# Mutating a nanobody against UPF0235 protein COA52_14510

The surface covered by this nanobody was a patch of beta strands and adjoining loops, where hydrophobic side chains lay among polar and charged ones. It belonged to the target, UPF0235 protein COA52_14510 from Alphaproteobacteria.

Target sequence: MAADDHSDLRLFIGDSRAFNLRVTPNASANKIKLDNGSGRVSTPNSPGDSSGKPDDEKILRIYVTCAPEDGKANKAVIKLLAKALGVPKSGLQVIRGHKSRTKTIAFL

Starting nanobody: QVQLQESGGGLVQPGGSLRLSCAASGSIFDVYLMGWYRQAPGKQREQVATITDDGSTNYADSVKGRFTISRDNAKNTVYLQMNSLKPEDTAVYYCNAVRFDSRDRFYDSWGQGTQVTVSS

Modelled complex:
Amino acid sequence: MAADDHSDLRLFIGDSRAFNLRVTPNASANKIKLDNGSGRVSTPNSPGDSSGKPDDEKILRIYVTCAPEDGKANKAVIKLLAKALGVPKSGLQVIRGHKSRTKTIAFL
Amino acid sequence: QVQLQESGGGLVQPGGSLRLSCAASGSIFDVYLMGWYRQAPGKQREQVATITDDGSTNYADSVKGRFTISRDNAKNTVYLQMNSLKPEDTAVYYCNAVRFDSRDRFYDSWGQGTQVTVSS
Repeated sequence: MAADDHSDLRLFIGDSRAFNLRVTPNASANKIKLDNGSGRVSTPNSPGDSSGKPDDEKILRIYVTCAPEDGKANKAVIKLLAKALGVPKSGLQVIRGHKSRTKTIAFL
Repeated sequence: QVQLQESGGGLVQPGGSLRLSCAASGSIFDVYLMGWYRQAPGKQREQVATITDDGSTNYADSVKGRFTISRDNAKNTVYLQMNSLKPEDTAVYYCNAVRFDSRDRFYDSWGQGTQVTVSS
């Protein structure tokens, strides 16, 4: 039995109680990616950031194979995140963006 | 930041009811999630119920059908109606709020807690 190693995901989230992500439904596979943000506007010299550089910011992207219907995509996103983070599905909640590609997920 | 004040705890017999309130004040705009957690002696704190700013709820399995969370956004207050209380519900109940600030951060605030004791 192999454990998923998503240390970059855990580092991205850190101690935050919630985090934002973008969802792509109808993908060829379920996956999690941390990509550099294209077109993202960030403040220079963000307080507390070790890098402080806009080009170092990441966007959490979640790809799911299911159709974009709200209930299915949200469930698939929670299932994938729970597995990657090693937490129960019941420990995560979509708290914003239920019908949007951009979602906010909170730890419960 | 956000200050949370719980009220409504107390001693109640099994089968009884209590209503907890949590009033939020301070920097309360952009509060995304409010909720109730509880901690019994010798146990880890556990989620009881949460509610989003648009009214979506989540409940722990152990309280579904007995507890109801609601939110009054005009008063920035959440309520936990607790019915059919059992001795297992005895705990300190904490209010929690999750806030997003404009720097892409999420953080939470906790109340001081209110004791709920279900007798015998």

Numbering runs sequentially along each chain, with no antibody scheme. All structures and changes in binding were computed, not measured.

Initially, the binder's CDR1 and CDR2 loops covered target Gln93, Ile95 and Arg96, while CDR3 lay along target Arg17 to Asn20 and Thr104. Framework residues Tyr37 and Gln47 rested against target Leu108. Every mutation was made in the binder, on the running best of the time.

## Candidate 1: N96E/R103A

In CDR3, Asn96 hydrogen-bonded to target Arg17, while Arg103 had no regular partner. The binder bearing N96E/R103A was predicted to underperform the starting design by a wide margin. It could not be placed reliably, so contacts offered no explanation. A nearby arginine evidently did not guarantee a gain from adding an acid.

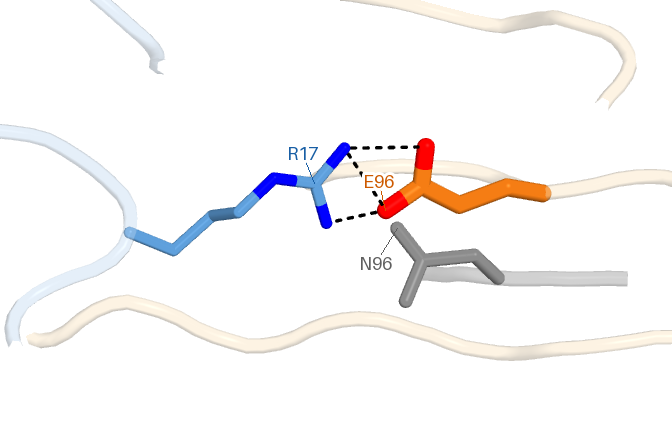
N96E is shown with the old side chain in gray, the new one in orange and target Arg17 in blue. Throughout, dashed lines are the polar contacts of just the one model drawn; the text follows the consensus of the predictions, so the two can differ.

## Candidate 2: Y32H/F106Y/Y107R

Tyr32 in CDR1 touched target Ile95, Arg96 and Thr104. In CDR3, Phe106 covered target Ala18, Phe19, Asn20 and Thr104, while Tyr107 was unengaged. Bottom line on Y32H/F106Y/Y107R: improved predicted binding, and all three mutations were carried forward.

His32 retained the packing and hydrogen bond with target Arg96, and Arg107 had no stable partner in this model. Tyr106 kept the ring contacts and added hydrogen bonds to target Asn20 and, through its backbone, Ser16 and Arg17. That network plausibly helped, although no mutation was tested alone.

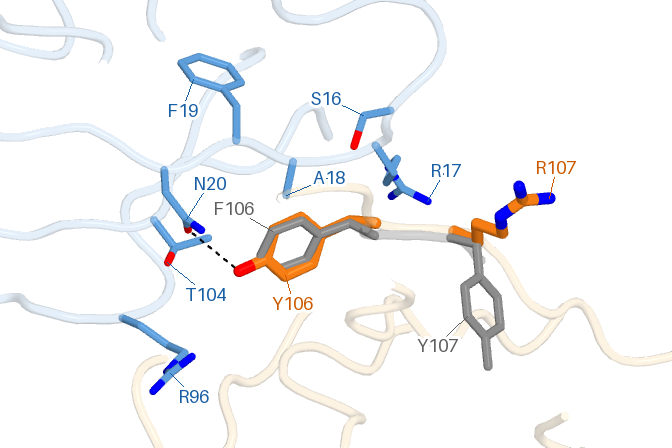
F106Y and Y107R are shown with target Ser16 to Asn20, Arg96 and Thr104.

## Candidate 3: S56I/F100E

Ser56 in CDR2 only grazed target Gln93 and His98, and Phe100 in CDR3 made no lasting contact. Summary for S56I/F100E: a predicted improvement, making this the running best.

Ile56 settled against target His98 and Glu100 brushed target Arg96, while binder Thr50 left target Leu108. The larger, branched side chain at 56 may have covered the histidine ring better, though the added negative charge could also have contributed.

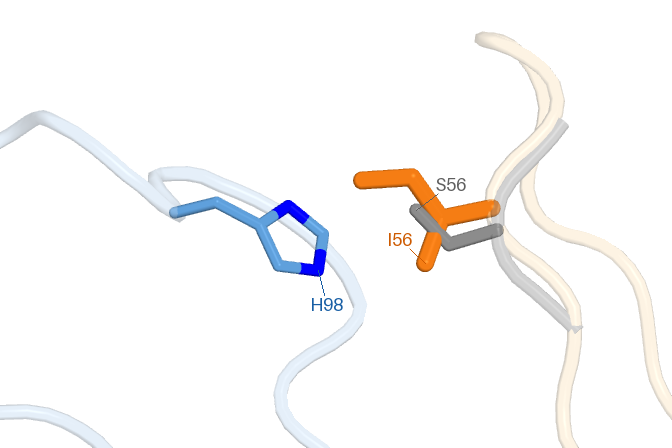
S56I is shown with target His98.

## Candidate 4: T57N/V98E/R107Q

Thr57 in CDR2 skimmed target Gln93, and Val98 in CDR3 lay against target Arg17. Binder Arg107 by now formed a salt bridge with target Asp15. For T57N/V98E/R107Q, the computed binding call was greatly weakened relative to the running best. No dependable complex emerged. Glutamine could not preserve the salt bridge, and glutamate may have fitted poorly in valine's place.

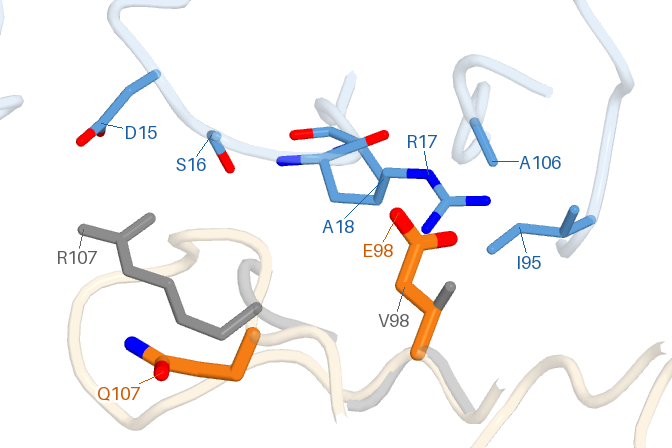
V98E and R107Q are overlaid on the earlier pose, with target Asp15 to Ala18, Ile95 and Ala106.

## Candidate 5: F29S/D104G

Phe29 in CDR1 had no consistent target contact, whereas Asp104 in CDR3 hydrogen-bonded to target Asn20. The binder bearing F29S/D104G was predicted to perform like the running best and was not adopted. Ser29 stayed unengaged and Gly104 merely grazed target Asn20, suggesting that the aspartate's bond was worth little.

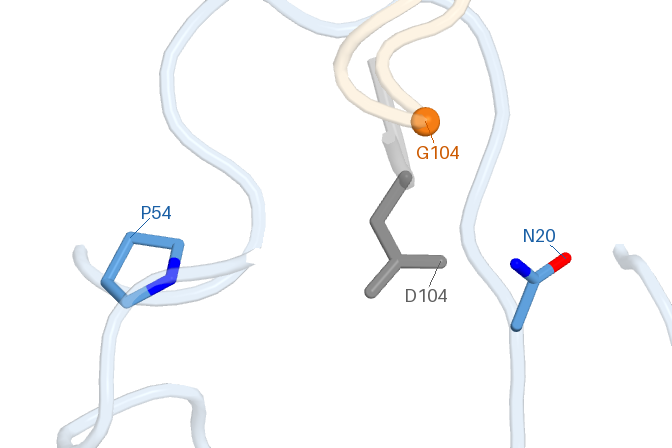
D104G is shown with target Asn20 and Pro54.

## Candidate 6: D54E/R99Y/D104G

Neither Asp54 in CDR2 nor Arg99 in CDR3 engaged the target steadily, while Asp104 bonded to target Asn20. Bottom line on D54E/R99Y/D104G: predicted binding was essentially unaffected, so the running best stood.

Glu54 brushed target His98, and Tyr99 and Gly104 found no partners. Binder Asp53 regained a salt bridge with target Arg96, while binder Arg105 and Tyr106 lost bonds to target Ile13 and Ser16, respectively. Such shifts may have cancelled out.

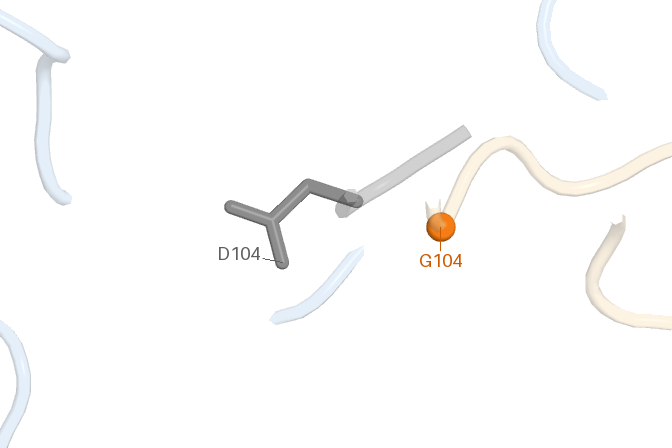
D104G is shown with the old binder laid onto the new pose and no target residue close enough to draw.

## Candidate 7: L33Y/Y106F/R107K

Leu33 in CDR1 rested on target Ile95, Tyr106 bonded to target Ser16, Arg17 and Asn20, and Arg107 paired with target Asp15. Summary for L33Y/Y106F/R107K: a large predicted setback.

Tyr33 still covered target Ile95 and added a bond to target Gln93. However, Phe106 packed without hydrogen bonds, Lys107 made no salt bridge, and the framework left target Leu108. Seemingly conservative swaps had probably loosened the polar network of CDR3.

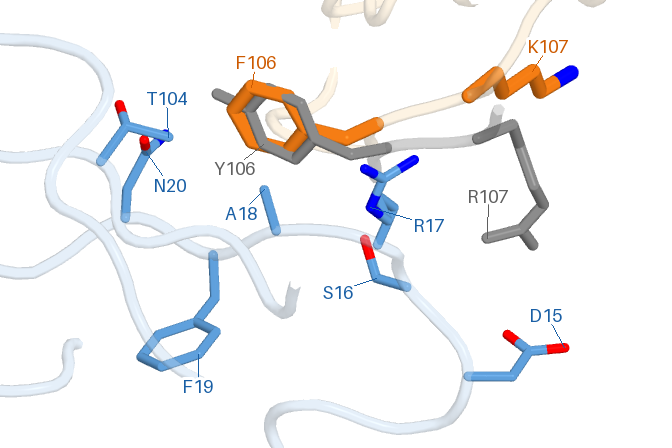
Y106F and R107K are shown with target Asp15 to Asn20 and Thr104.

## Candidate 8: N96L/Y106K

Binder Asn96 and Tyr106 both hydrogen-bonded to target Arg17, the latter from backbone to backbone. The binding call on N96L/Y106K was a severe predicted weakening, with no trustworthy pose. Leucine's side chain cannot hydrogen-bond and lysine lacks a flat ring, so either loss could have been responsible.

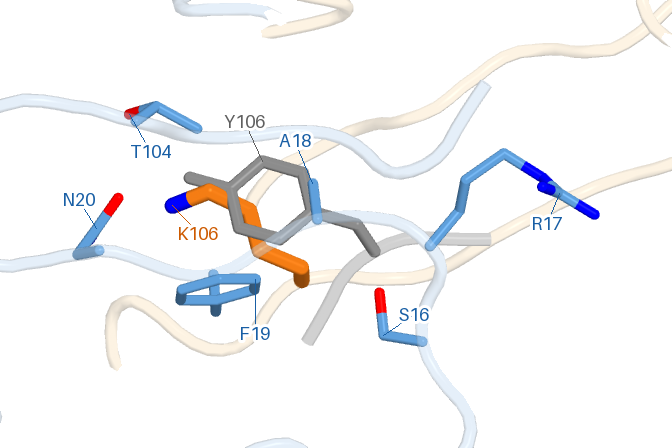
Y106K is shown with target Ser16 to Asn20 and Thr104.

## Candidate 9: I28T/D104G

Ile28 in CDR1 made no regular contact, and Asp104 bonded to target Asn20. The binder bearing I28T/D104G performed like the running best in the predictions and was not kept. Neither new residue engaged the target. With glycine tolerated in three different combinations, the side chain at 104 appeared dispensable.

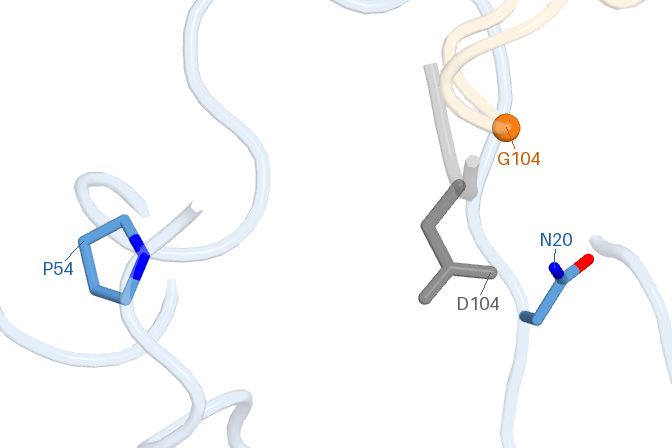
D104G appears alongside target Asn20 and Pro54.

## Candidate 10: H32T/L33M/Y106H

In CDR1, His32 and Leu33 leaned on target Arg96 and Ile95, while Tyr106 in CDR3 covered target Ala18, Asn20 and their neighbours. Bottom line on H32T/L33M/Y106H: much poorer predicted binding. The binder's placement was uncertain. Reshaping packing side chains in both loops may have disturbed the fit on both strands.

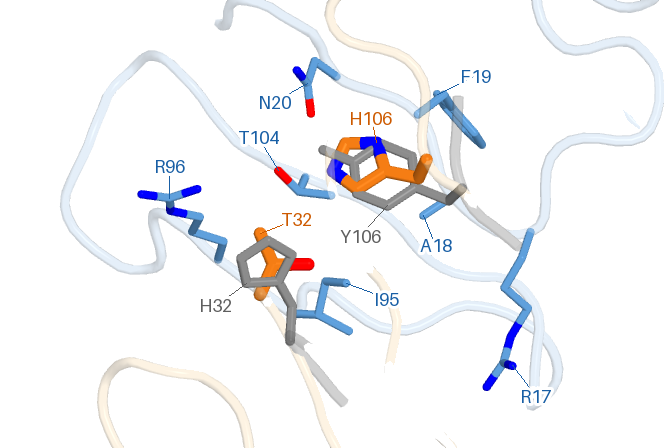
Y106H and H32T are shown with target Arg17 to Asn20, Ile95, Arg96 and Thr104.

## Candidate 11: Y106R/R107Y/D108T

Binder Tyr106 lay along the strand bearing target Asn20, while Arg107 and Asp108 formed salt bridges with target Asp15 and Arg17, respectively. Summary for Y106R/R107Y/D108T: a major predicted setback. No convincing pose was found. The likely reason was the combined removal of the ring at 106 and both complementary charges.

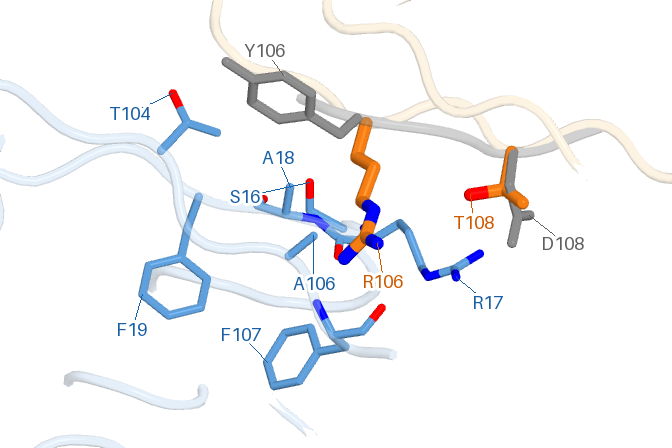
Y106R and D108T are overlaid on the earlier pose, with target residues including Ser16 to Phe19 and Thr104.

## Candidate 12: H32N/I56Q/D108Y

Binder His32 touched target Arg96, Ile56 touched target His98, and Asp108 paired with target Arg17. For H32N/I56Q/D108Y, modelled binding was far weaker than that of the running best.

Asn32 made only glancing contacts, and Gln56 stayed on target His98. Tyr108 hydrogen-bonded to target Arg17 and the backbone of target Phe107, but the salt bridge vanished, and binder Tyr37, Asn96 and Val98 all lost hold of that arginine. The new bonds probably could not repay the disruption around it.

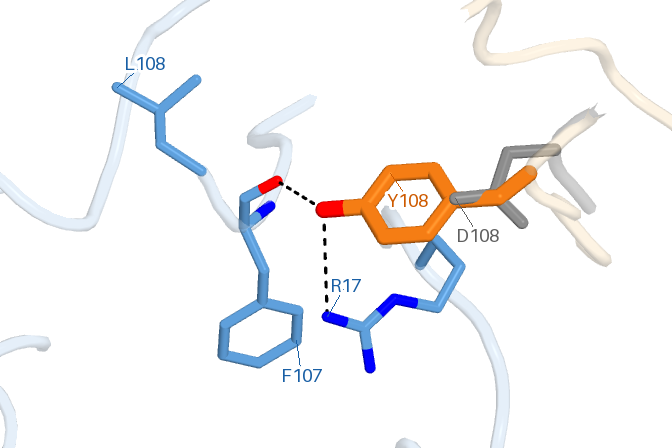
D108Y is shown with target Arg17, Phe107 and Leu108.

## Candidate 13: T50Y/D104Y/Y106W

Thr50 in CDR2 hydrogen-bonded to target Gln93, as binder Asp104 and Tyr106 did to target Asn20. The binder bearing T50Y/D104Y/Y106W was predicted to fall far short of the running best.

Tyr50 kept its bond and added packing, and Tyr104 reached target Phe12. Trp106 still bonded to target Asn20 but lost the backbone pairing with target Arg17, and the framework left target Leu108. The bulkier rings may have made local contacts at the expense of the overall fit.

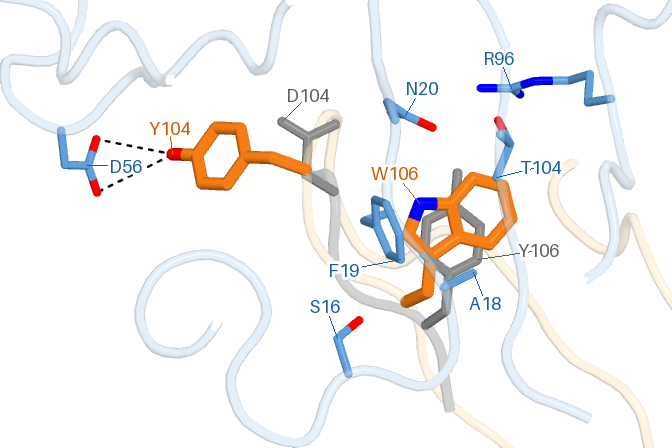
Y106W and D104Y are shown with target residues including Ser16, Ala18, Asn20, Arg96 and Thr104.

## Candidate 14: H32Y/R107Y

These mutations restored two starting residues, replacing His32, which touched target Arg96, and Arg107, which paired with target Asp15. Bottom line on H32Y/R107Y: far poorer computed binding.

Tyr32 packed against and bonded to target Arg96, but Tyr107 had no partner, making the lost salt bridge the likelier cause. Since Tyr106 was retained, it was apparently not sufficient by itself.

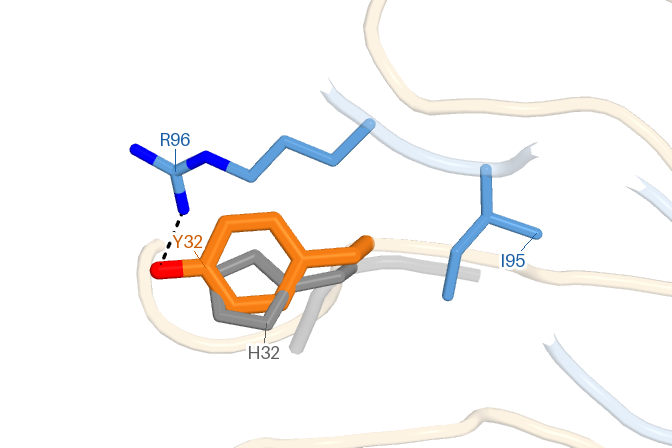
H32Y is shown with target Ile95 and Arg96.

## Candidate 15: L33P/R103L/R105L

Binder Leu33 covered target Ile95, and Arg103 was unengaged. Arg105 in CDR3 bonded to the backbone of target Ile13 and paired with target Asp15. Summary for L33P/R103L/R105L: a steep predicted setback, without a reliable pose. Leucine could not replace the polar contacts of Arg105, and proline may have distorted CDR1.

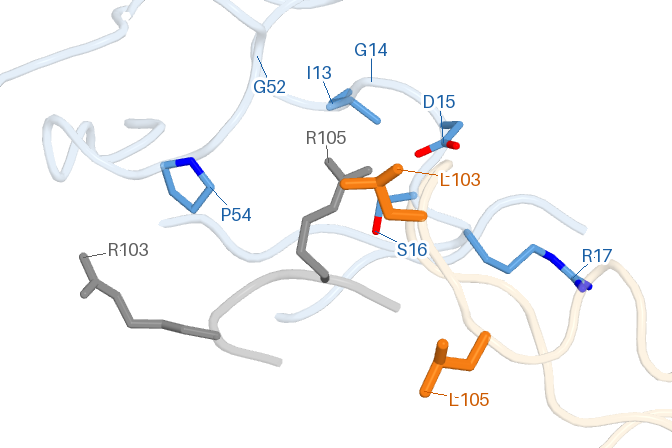
R105L and R103L are overlaid on the earlier pose, with target Ile13 to Arg17, Gly52 and Pro54.

## Candidate 16: L33G/Y106S

Binder Leu33 sat on target Ile95, and Tyr106 on target Arg17, Ala18, Asn20 and Thr104. The computed call for L33G/Y106S was sharply weakened binding. The complex was poorly defined, perhaps because glycine and serine were too small to cover those surfaces.

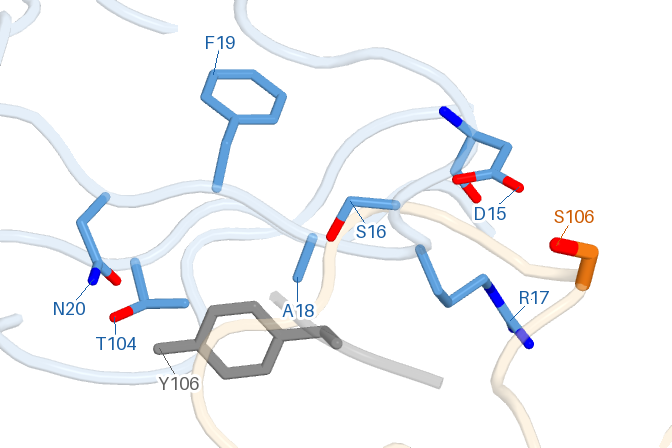
Y106S is overlaid on the earlier pose, with target Asp15 to Asn20 and Thr104.

## Candidate 17: T52S/D104E/R107P

Thr52 in CDR2 touched target Ile95, Asp104 bonded to target Asn20, and Arg107 paired with target Asp15. The binder bearing T52S/D104E/R107P greatly underperformed the running best in the predictions and had no clear placement. Proline was the main suspect, since it removed a charge and constrained the backbone beside binder Tyr106.

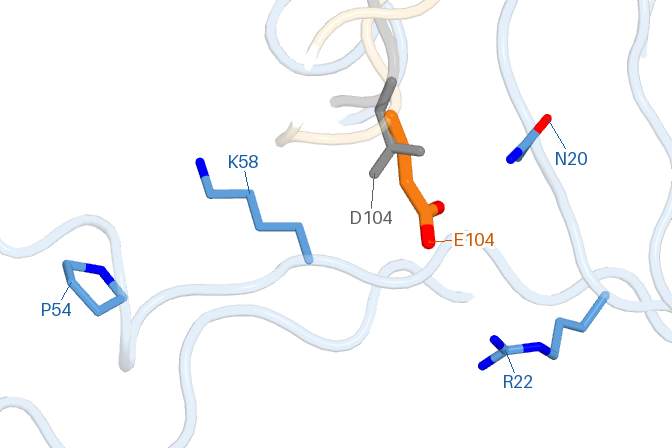
D104E is shown with target Asn20, Arg22, Pro54 and Lys58.

## Candidate 18: I56V/T57S/D108E

Binder Ile56 rested on target His98, Thr57 grazed target Gln93, and Asp108 paired with target Arg17. Bottom line on I56V/T57S/D108E: poorer predicted binding, though not drastically so.

All three positions kept their contacts, and binder Thr50 regained target Leu108. The contacts therefore did not explain the decline.

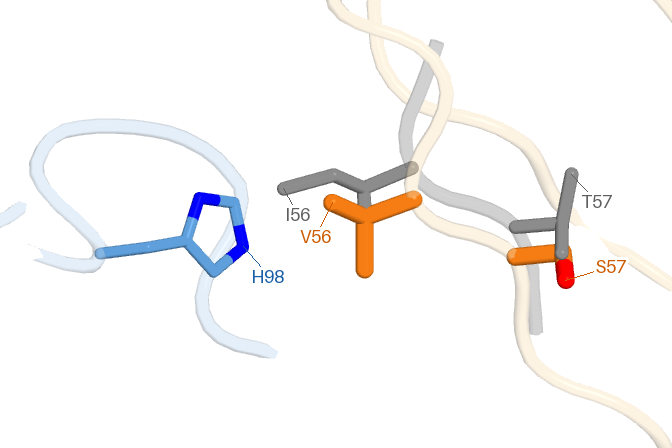
I56V and T57S are shown with target His98.

## Candidate 19: D104L/Y106G

Binder Asp104 and Tyr106 both bonded to target Asn20, with the tyrosine also covering the surrounding surface. Summary for D104L/Y106G: a large predicted setback.

Leu104 was unengaged, and Gly106 made backbone bonds to target Arg17 and Ala18 but no packing contacts. Because Asp104 had seemed dispensable, the missing tyrosine side chain was the probable cause, although leucine may have carried its own cost.

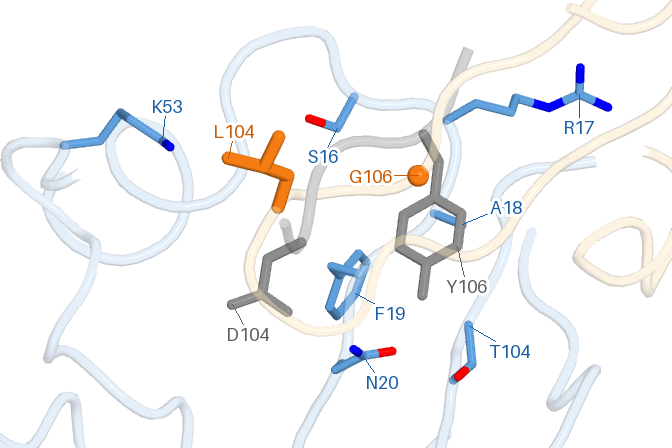
Y106G and D104L are shown with target Ser16 to Asn20, Lys53 and Thr104.

## The final design and what the target favored

Candidate 3 was the best overall. It carried Y32H/S56I/F100E/F106Y/Y107R and was predicted to bind far better than the starting design, with moderate confidence in the modelled interface.

Final sequence: QVQLQESGGGLVQPGGSLRLSCAASGSIFDVHLMGWYRQAPGKQREQVATITDDGITNYADSVKGRFTISRDNAKNTVYLQMNSLKPEDTAVYYCNAVREDSRDRYRDSWGQGTQVTVSS

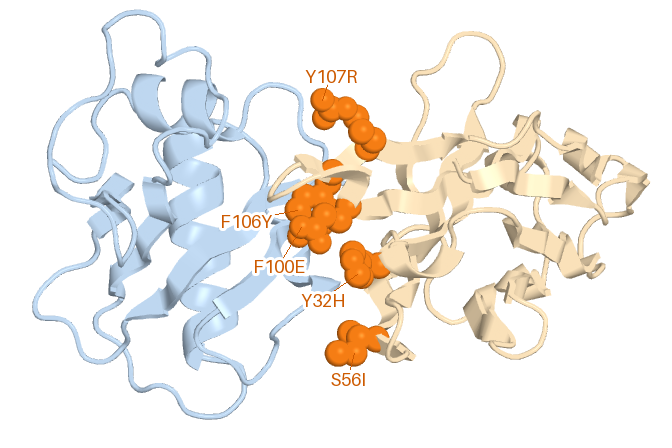
The final complex is shown with the target in pale blue, the binder in pale orange and the mutated side chains as orange spheres.

The predictions favored a CDR3 that matched target Asp15 to Asn20 in both shape and charge. At binder position 106 they preferred tyrosine, which combined ring packing with hydrogen bonding. Every candidate that replaced it fared far worse, though always with other mutations present. Arginines at binder positions 105 and 107 complemented target Asp15, while binder Asp108, Asn96, Tyr37 and Val98 surrounded target Arg17 with an acid, neutral hydrogen-bonding groups and a small hydrophobic surface.

Elsewhere, the favored binder used side chains of modest size: Leu33 and Thr52 against target Ile95, His32 against target Arg96, Ile56 against target His98, and Thr50 bonded to target Gln93. Its framework stayed against target Leu108. Binder positions 28, 29, 54 and 99 tolerated the substitutions tried, as 104 tolerated glycine.

The predictions argued against combinations that removed the salt bridges, disturbed the residues around target Arg17, put proline at contact positions or crowded the interface with larger rings. They favored preserving this fit over adding new contacts at its expense.